Biochemist: The target is a Rieske domain-containing protein: MFIALERLINLDEGYRRSFQVAGRSLLLLVVEGQPVLLENRCPHQGASLHDASLQGRVLRCARHGVEFDLRSGQALNAQCTGLSLLHTAYDGDRIGVDL

The starting nanobody, numbered sequentially along its chain, is: DVQLVESGGGLVQAGGSLGLSCAASGTRYVIYSMGWYRQAPGKQREMVATSAIGGSTNYADSAKGRFTISRDNAKNTVYLQMNSLKPEDTAVYYCNYVTLRKGSGEVEYWGQGTQVTVSS

Computed backbone of the complex, before any changes:
């Protein structure tokens, strides 16, 4: 089932928005022209990632400074599970997710 | 600004194969469509194949069954594998990227073109 999140025309570099979808908090980012969709929950201790800092493709959780590679989701400076990356889906002029 | 770099063109005998690639650099916008167009001398530019961000592809009738478009979103690169080439495939091949921008709508970018020559 496709759930629309955002219109493609709104996906400028630096885009960041959270969404509540089917009881989950998802975070949509655009980095270097690439949309990245992930669960809005730091794998370390569950903090929201909405206020995380971003340098290149590295997302740094604001709470404990754990850094994640946005391409792989892997933690770079801690031993924890990686980000929960979701596949983006598309329908017409919209980006979304199939759940 | 977005810059498109094409490669892979050249001279090939009829029945042969060529692979084209086109990479975008400098993009700050999501690329909605990547594609290949061609223009033979004295003719209008025509679509050859397109690949939408959601994975759908579209081919000109003249390309179906012989050409395959693919894209690597992580590299912002589009490819065209051309098999069973015919002299009528001789043309300058252009890559085309389409972005969406708030206020501007669809914004297209074109490569400089790469010559494909198919000898009989």
């Amino acid at each position: 089932m496709f759930i629309a999140l955002e219109r493609l025309i709104n996906l400028d570099e630096g885009y960041r928005r959270s969404f509540q979808v089917a009881g989950r908090s998802l975070l949509l980012l655009v980095v270097e022209g690439q949309p990245v969709l992930l669960e809005n929950r730091c794998p370390h201790q569950g903090a929201s990632l909405h206020d995380a800092s971003l340098q290149g493709r590295v997302l740094r959780c604001a709470r404990h400074g754990v850094e994640f590679d946005l391409r792989s989701g892997q933690a770079l400076n801690a031993q924890c599970t990686g980000l929960s990356l979701l596949h983006t889906a598309y329908d017409g002029d919209r980006i979304g997710v199939d759940l | 600004d977005v810059q498109l770099v094409e490669s892979g063109g050249g001279l090939v005998q009829a029945g042969g194969s060529l692979g084209l690639s086109c990479a975008a650099s400098g993009t700050r916008y999501v690329i909605y469509s990547m594609g290949w167009y061609r223009q033979a001398p004295g003719k209008q530019r025509e679509m050859v194949a397109t690949s939408a961000i959601g994975g759908s592809t579209n081919y000109a009738d003249s390309a179906k069954g012989r050409f395959t478009i693919s894209r690597d979103n992580a590299k912002n690169t589009v490819y065209l594998q051309m098999n069973s080439l015919k002299p009528e495939d001789t043309a300058v091949y252009y890559c085309n990227y389409v972005t969406l921008r708030k206020g501007s709508g669809e914004v297209e970018y074109w490569g400089q073109g790469t010559q494909v020559t198919v000898s009989s």

Structural biologist: All structures and binding outcomes here are computed rather than measured.

Biochemist: What does Y29R in CDR1 do?

Structural biologist: It ranks better and becomes the working design. Tyr29 only grazes the target's Asp12 and Gly33. Arginine forms a salt bridge with Asp12 and a hydrogen bond to the target's Ile9 backbone, so its charge and reach probably suit this acidic loop.

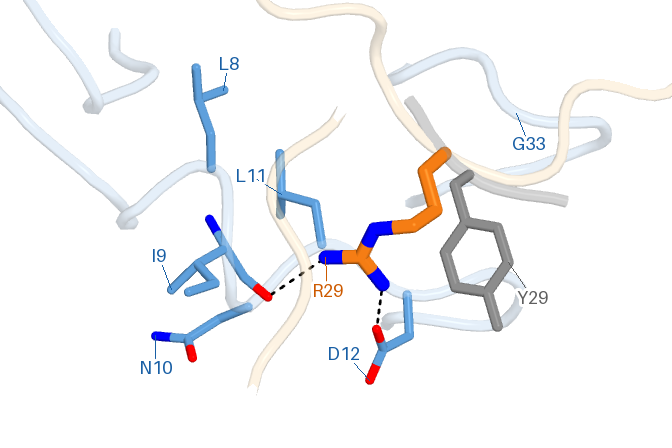
Y29R near target Ile9, Asp12 and Gly33, with the old side chain gray, the new one orange and target residues blue. Only one of the repeated predictions is pictured each time, with dashes for its possible hydrogen bonds; the text follows the consensus of the predictions, so the two can differ.

Biochemist: And I53L in CDR2?

Structural biologist: That mutant comes out far behind in the prediction. Ile53 rests against the target's Tyr90, whereas leucine yields no reliable pose. The two are the same size, so the position of the branch may matter.

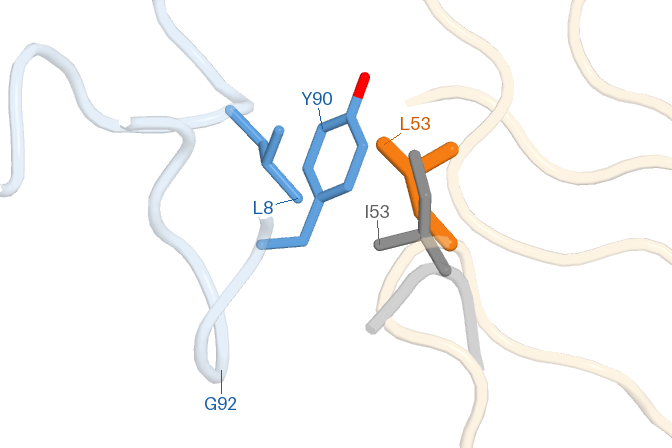
I53L beside target Leu8, Tyr90 and Gly92.

Biochemist: What about an aromatic there, I53Y?

Structural biologist: It ranks far worse, so Ile53 stays. The binder cannot be placed with confidence; perhaps the space beside the target's Tyr90 is too tight for another ring.

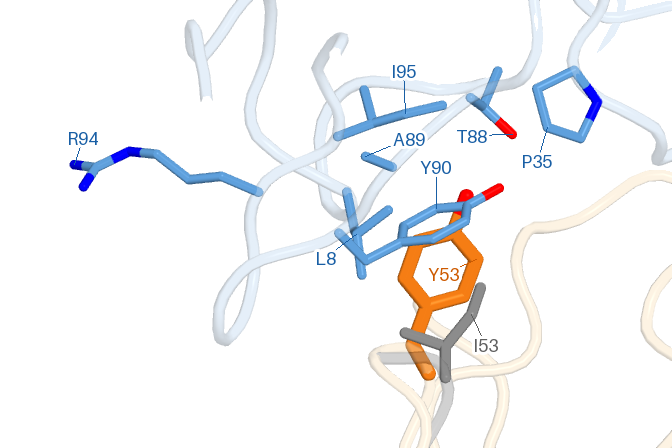
I53Y laid onto the earlier pose, near target Leu8, Pro35 and Tyr90.

Biochemist: How does G54F fare next door?

Structural biologist: It is computed to be strongly unfavorable. Gly54 just brushes the target's Tyr90, and phenylalanine leaves the pose uncertain. The ring might crowd this edge or distort CDR2.

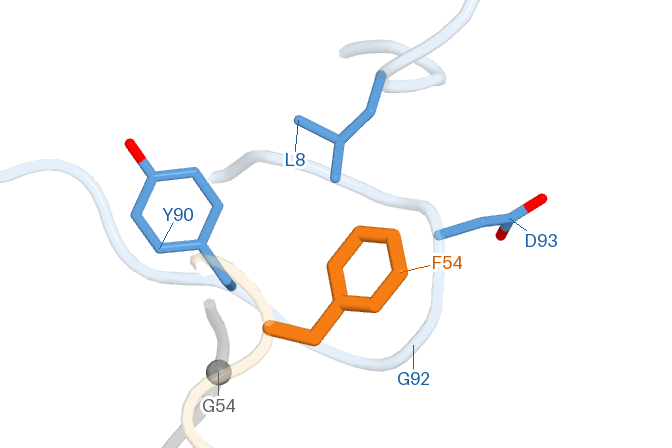
G54F with target Tyr90, Gly92 and Asp93.

Biochemist: Back in CDR1, what happens with R28F?

Structural biologist: This mutation is predicted to destabilize the complex. Arg28 lies against the target's Glu13, and the mutant has no dependable pose. An acidic neighbor plausibly prefers a flexible, positive side chain to a hydrophobic ring.

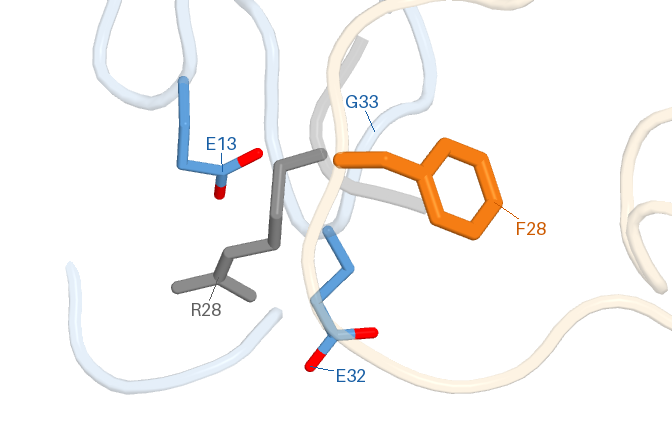
R28F near target Glu13, Glu32 and Gly33.

Biochemist: And K102V in CDR3?

Structural biologist: It ranks worse. Lys102 leans on the target's Ile9 and hydrogen-bonds to its Asn10. The mutant's placement is unclear, but valine's side chain cannot make that bond and may be too short to reach Ile9.

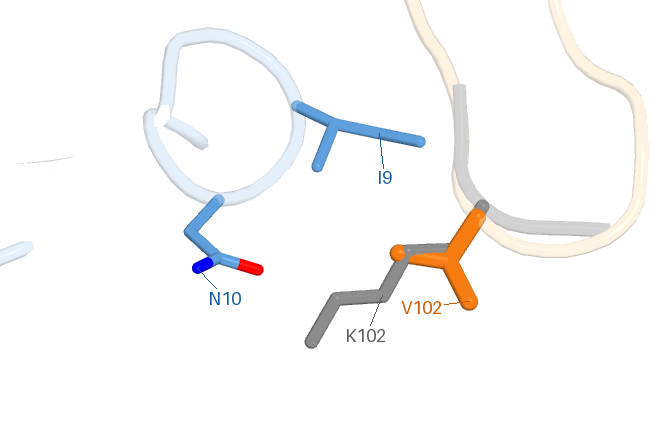
K102V beside target Ile9 and Asn10.

Biochemist: What does G54D do?

Structural biologist: It comes out ahead in the prediction and joins Y29R in the working design. Where glycine scarcely meets the target, aspartate contacts its Tyr90 and Asp91 and hydrogen-bonds to its Gly92 backbone. Those gains apparently outweigh the nearby negative charge of Asp91.

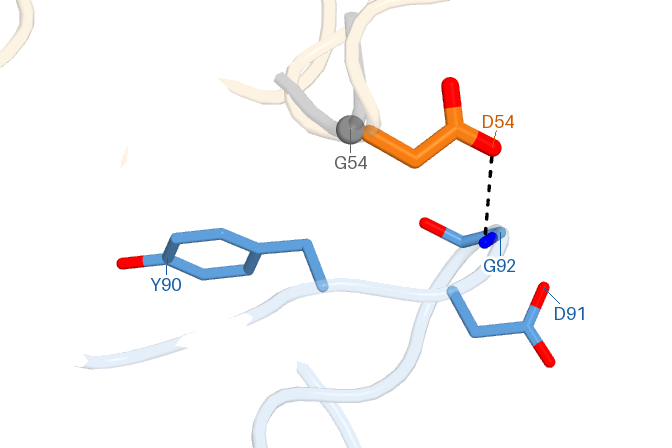
G54D with target Tyr90, Asp91 and Gly92.

Biochemist: On that background, what about I53V?

Structural biologist: It ranks about level, and the working design keeps isoleucine. Valine maintains the contact with the target's Tyr90. Both residues branch at the beta carbon, unlike leucine and tyrosine, which suggests that this shape is what fits.

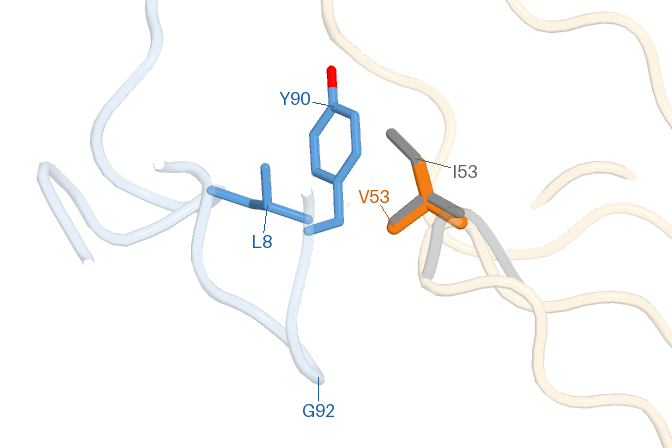
I53V beside target Leu8, Tyr90 and Gly92.

Biochemist: What if R29G removes that side chain altogether?

Structural biologist: That is expected to reduce affinity. Arginine's salt bridge and hydrogen bond disappear, though glycine's backbone bonds to the target's Asp12. The pose shifts: binder Val30 gains contacts with target Leu11 and Val30, and binder Ile31 makes a backbone hydrogen bond with target Gly33. Meanwhile, binder Arg28 and Asp54 part from target Glu13 and Asp91, respectively. The new contacts seem not to repay the losses.

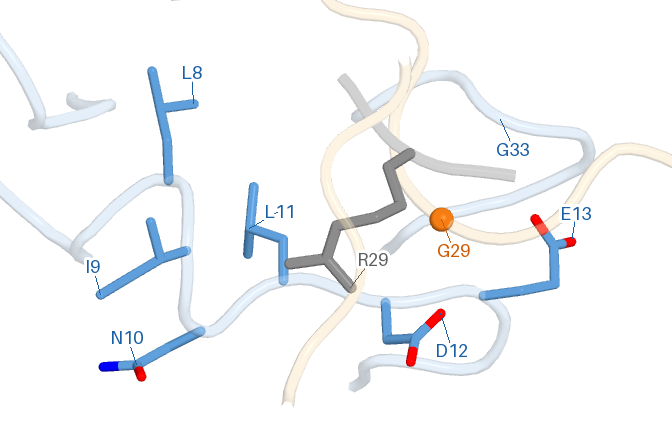
R29G near target Ile9, Asp12, Glu13 and Gly33.

Biochemist: How about V30W?

Structural biologist: The mutant ranks far worse. The binder's Val30 sits against the target's Pro35, and tryptophan gives no trustworthy pose. It is probably too bulky for this spot.

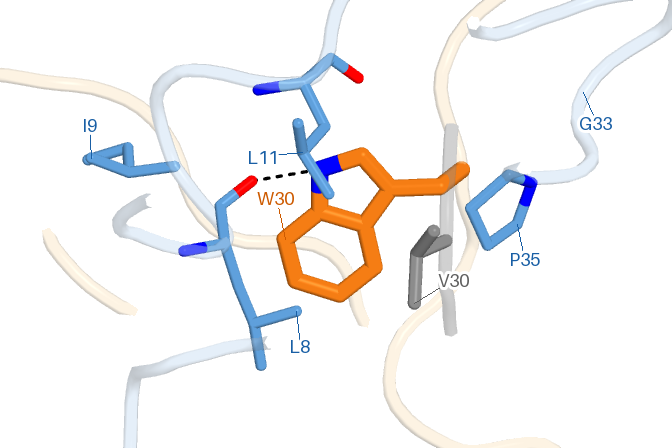
V30W among target Leu8, Leu11 and Pro35.

Biochemist: And D54E together with K102D?

Structural biologist: The pair is computed to be highly unfavorable, with no clear binding arrangement. Glutamate's extra length could spoil the bond to the target's Gly92, while aspartate could forfeit lysine's contacts with target Ile9 and Asn10. Their separate effects are unknown.

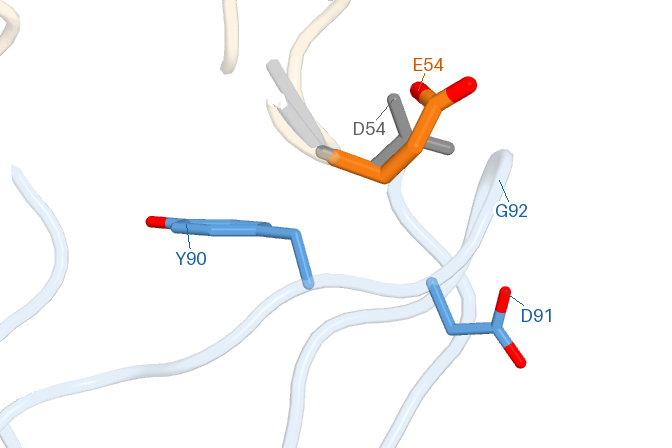
D54E laid onto the earlier pose, beside target Tyr90, Asp91 and Gly92.

Biochemist: What about R29Q with R101M in CDR3?

Structural biologist: This mutant falls behind in the prediction. Gln29 only skims the target's Leu11, Asp12 and Gly33, losing both of arginine's polar interactions, although binder Val30 picks up Leu11. Residue 101 hardly reaches the target's Ile9 either way. Losing Arg29 is the likelier cause, but the pair cannot establish that.

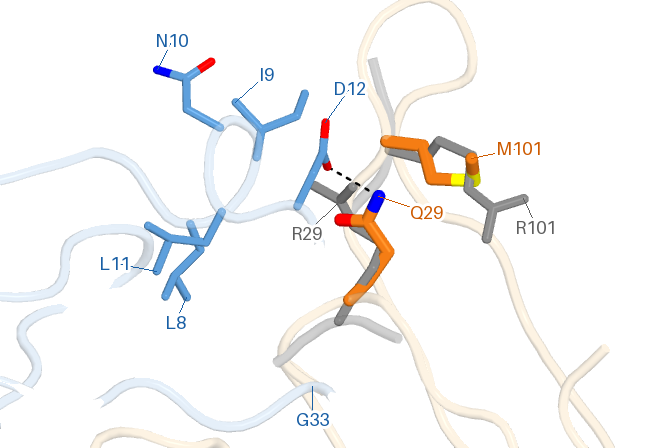
R29Q and R101M with target Ile9, Leu11, Asp12 and Gly33.

Biochemist: What does V30Q do?

Structural biologist: It is predicted to destabilize the complex greatly, and the pose is unresolved. Glutamine is longer and more polar than the valine touching the target's Pro35. Taken with tryptophan, this suggests a site for something small and hydrophobic.

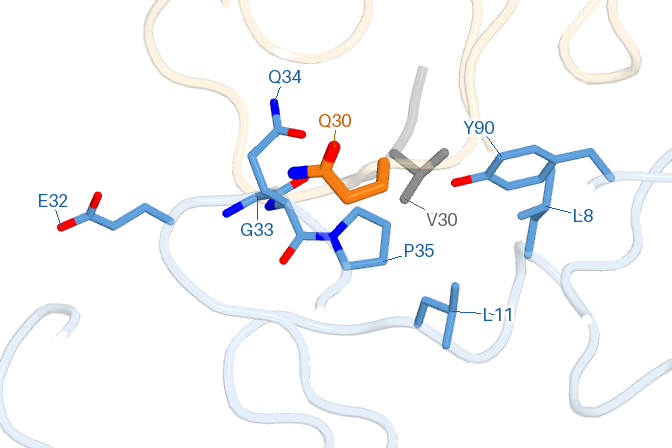
V30Q laid onto the earlier pose, near target Leu8, Leu11 and Pro35.

Biochemist: How do Y32D in CDR1 and L100I in CDR3 fare together?

Structural biologist: They rank far worse. Tyr32 contacts the target's Leu8 and Asp93, and Leu100 its Ile9; the mutant cannot be reliably positioned. Aspartate might repel Asp93, and isoleucine might fit Ile9 less well, but neither can be singled out.

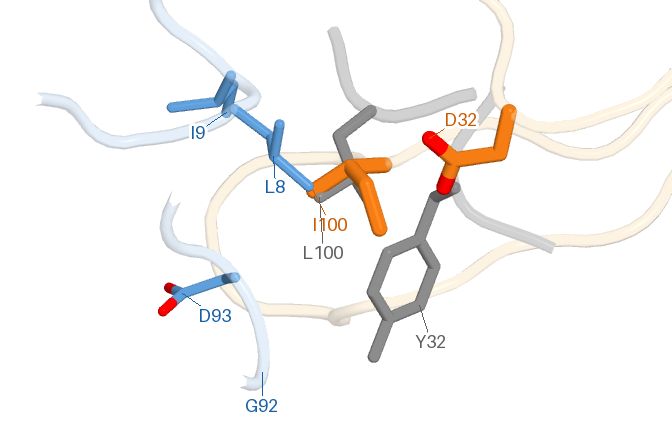
Y32D and L100I with target Leu8, Ile9 and Asp93.

Biochemist: And a positive charge there, Y32K?

Structural biologist: It is computed to be unfavorable. Lysine makes a salt bridge with the target's Asp93 but gives up tyrosine's contact with its Leu8. Binder Val30 gains target Leu11, while binder Asp54 loses target Asp91 and the hydrogen bond to Gly92. A new salt bridge may not compensate for disturbing neighboring contacts.

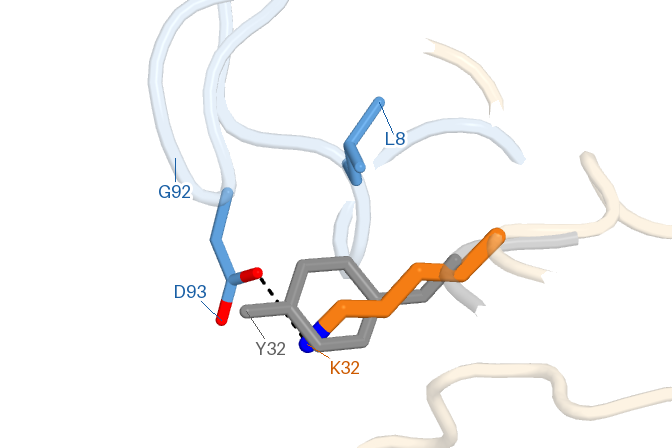
Y32K beside target Leu8, Gly92 and Asp93.

Biochemist: What about T27F in CDR1 combined with I53V?

Structural biologist: The pair is expected to enhance affinity, and both mutations are kept. Phe27, like threonine, only brushes the target's Glu32 and Gly33, and Val53 still meets its Tyr90, so the contacts do not explain the gain. Since I53V alone is neutral, T27F probably contributes, by itself or together with valine.

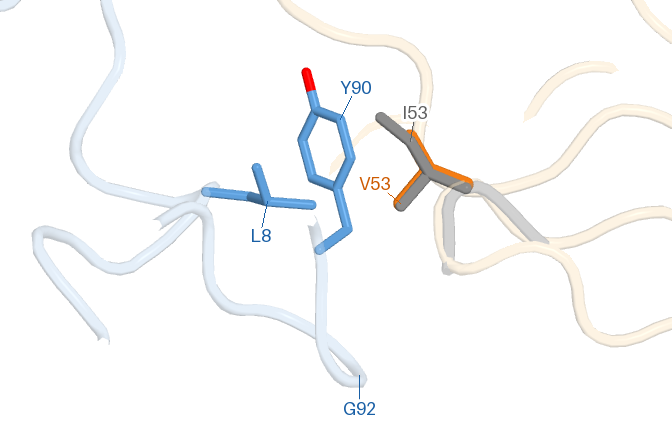
I53V near target Leu8, Tyr90 and Gly92.

Biochemist: Which design is best overall?

Structural biologist: The one carrying T27F, Y29R, I53V and G54D. It ranks far better than the start, with moderate confidence in its predicted interface. Its sequence is: DVQLVESGGGLVQAGGSLGLSCAASGFRRVIYSMGWYRQAPGKQREMVATSAVDGSTNYADSAKGRFTISRDNAKNTVYLQMNSLKPEDTAVYYCNYVTLRKGSGEVEYWGQGTQVTVSS

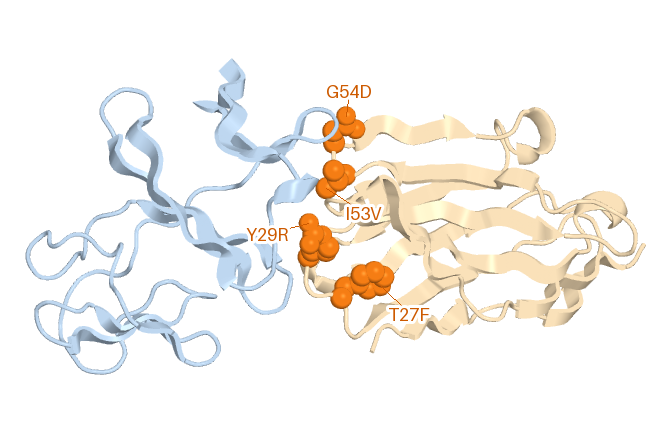
The whole final complex, with the target pale blue, the binder pale orange and side chains that differ from the start as orange spheres.

Biochemist: So what does this target want from a binder?

Structural biologist: The predictions favor arginines at binder positions 28 and 29, forming salt bridges with the target's Glu13 and Asp12. They also favor compact hydrophobic residues: Val30 against target Leu8 and Pro35, and valine or isoleucine at 53 against target Tyr90. Aspartate suits position 54, where it reaches the target's Gly92 backbone, and tyrosine suits 32, beside the target's Asp93.

In CDR3, Leu100 covers the target helix at Leu8 and Ile9, while Lys102 contacts Ile9 and bonds to Asn10. Framework Asn73 and Ala74 add backbone hydrogen bonds to the target's Gln34. Phe27 is worth keeping, though its role is unclear.

The predictions disfavor large or polar replacements at 30, leucine or tyrosine at 53, phenylalanine at 28 or 54, a charge at 32, and shorter substitutes for Arg29 or Lys102.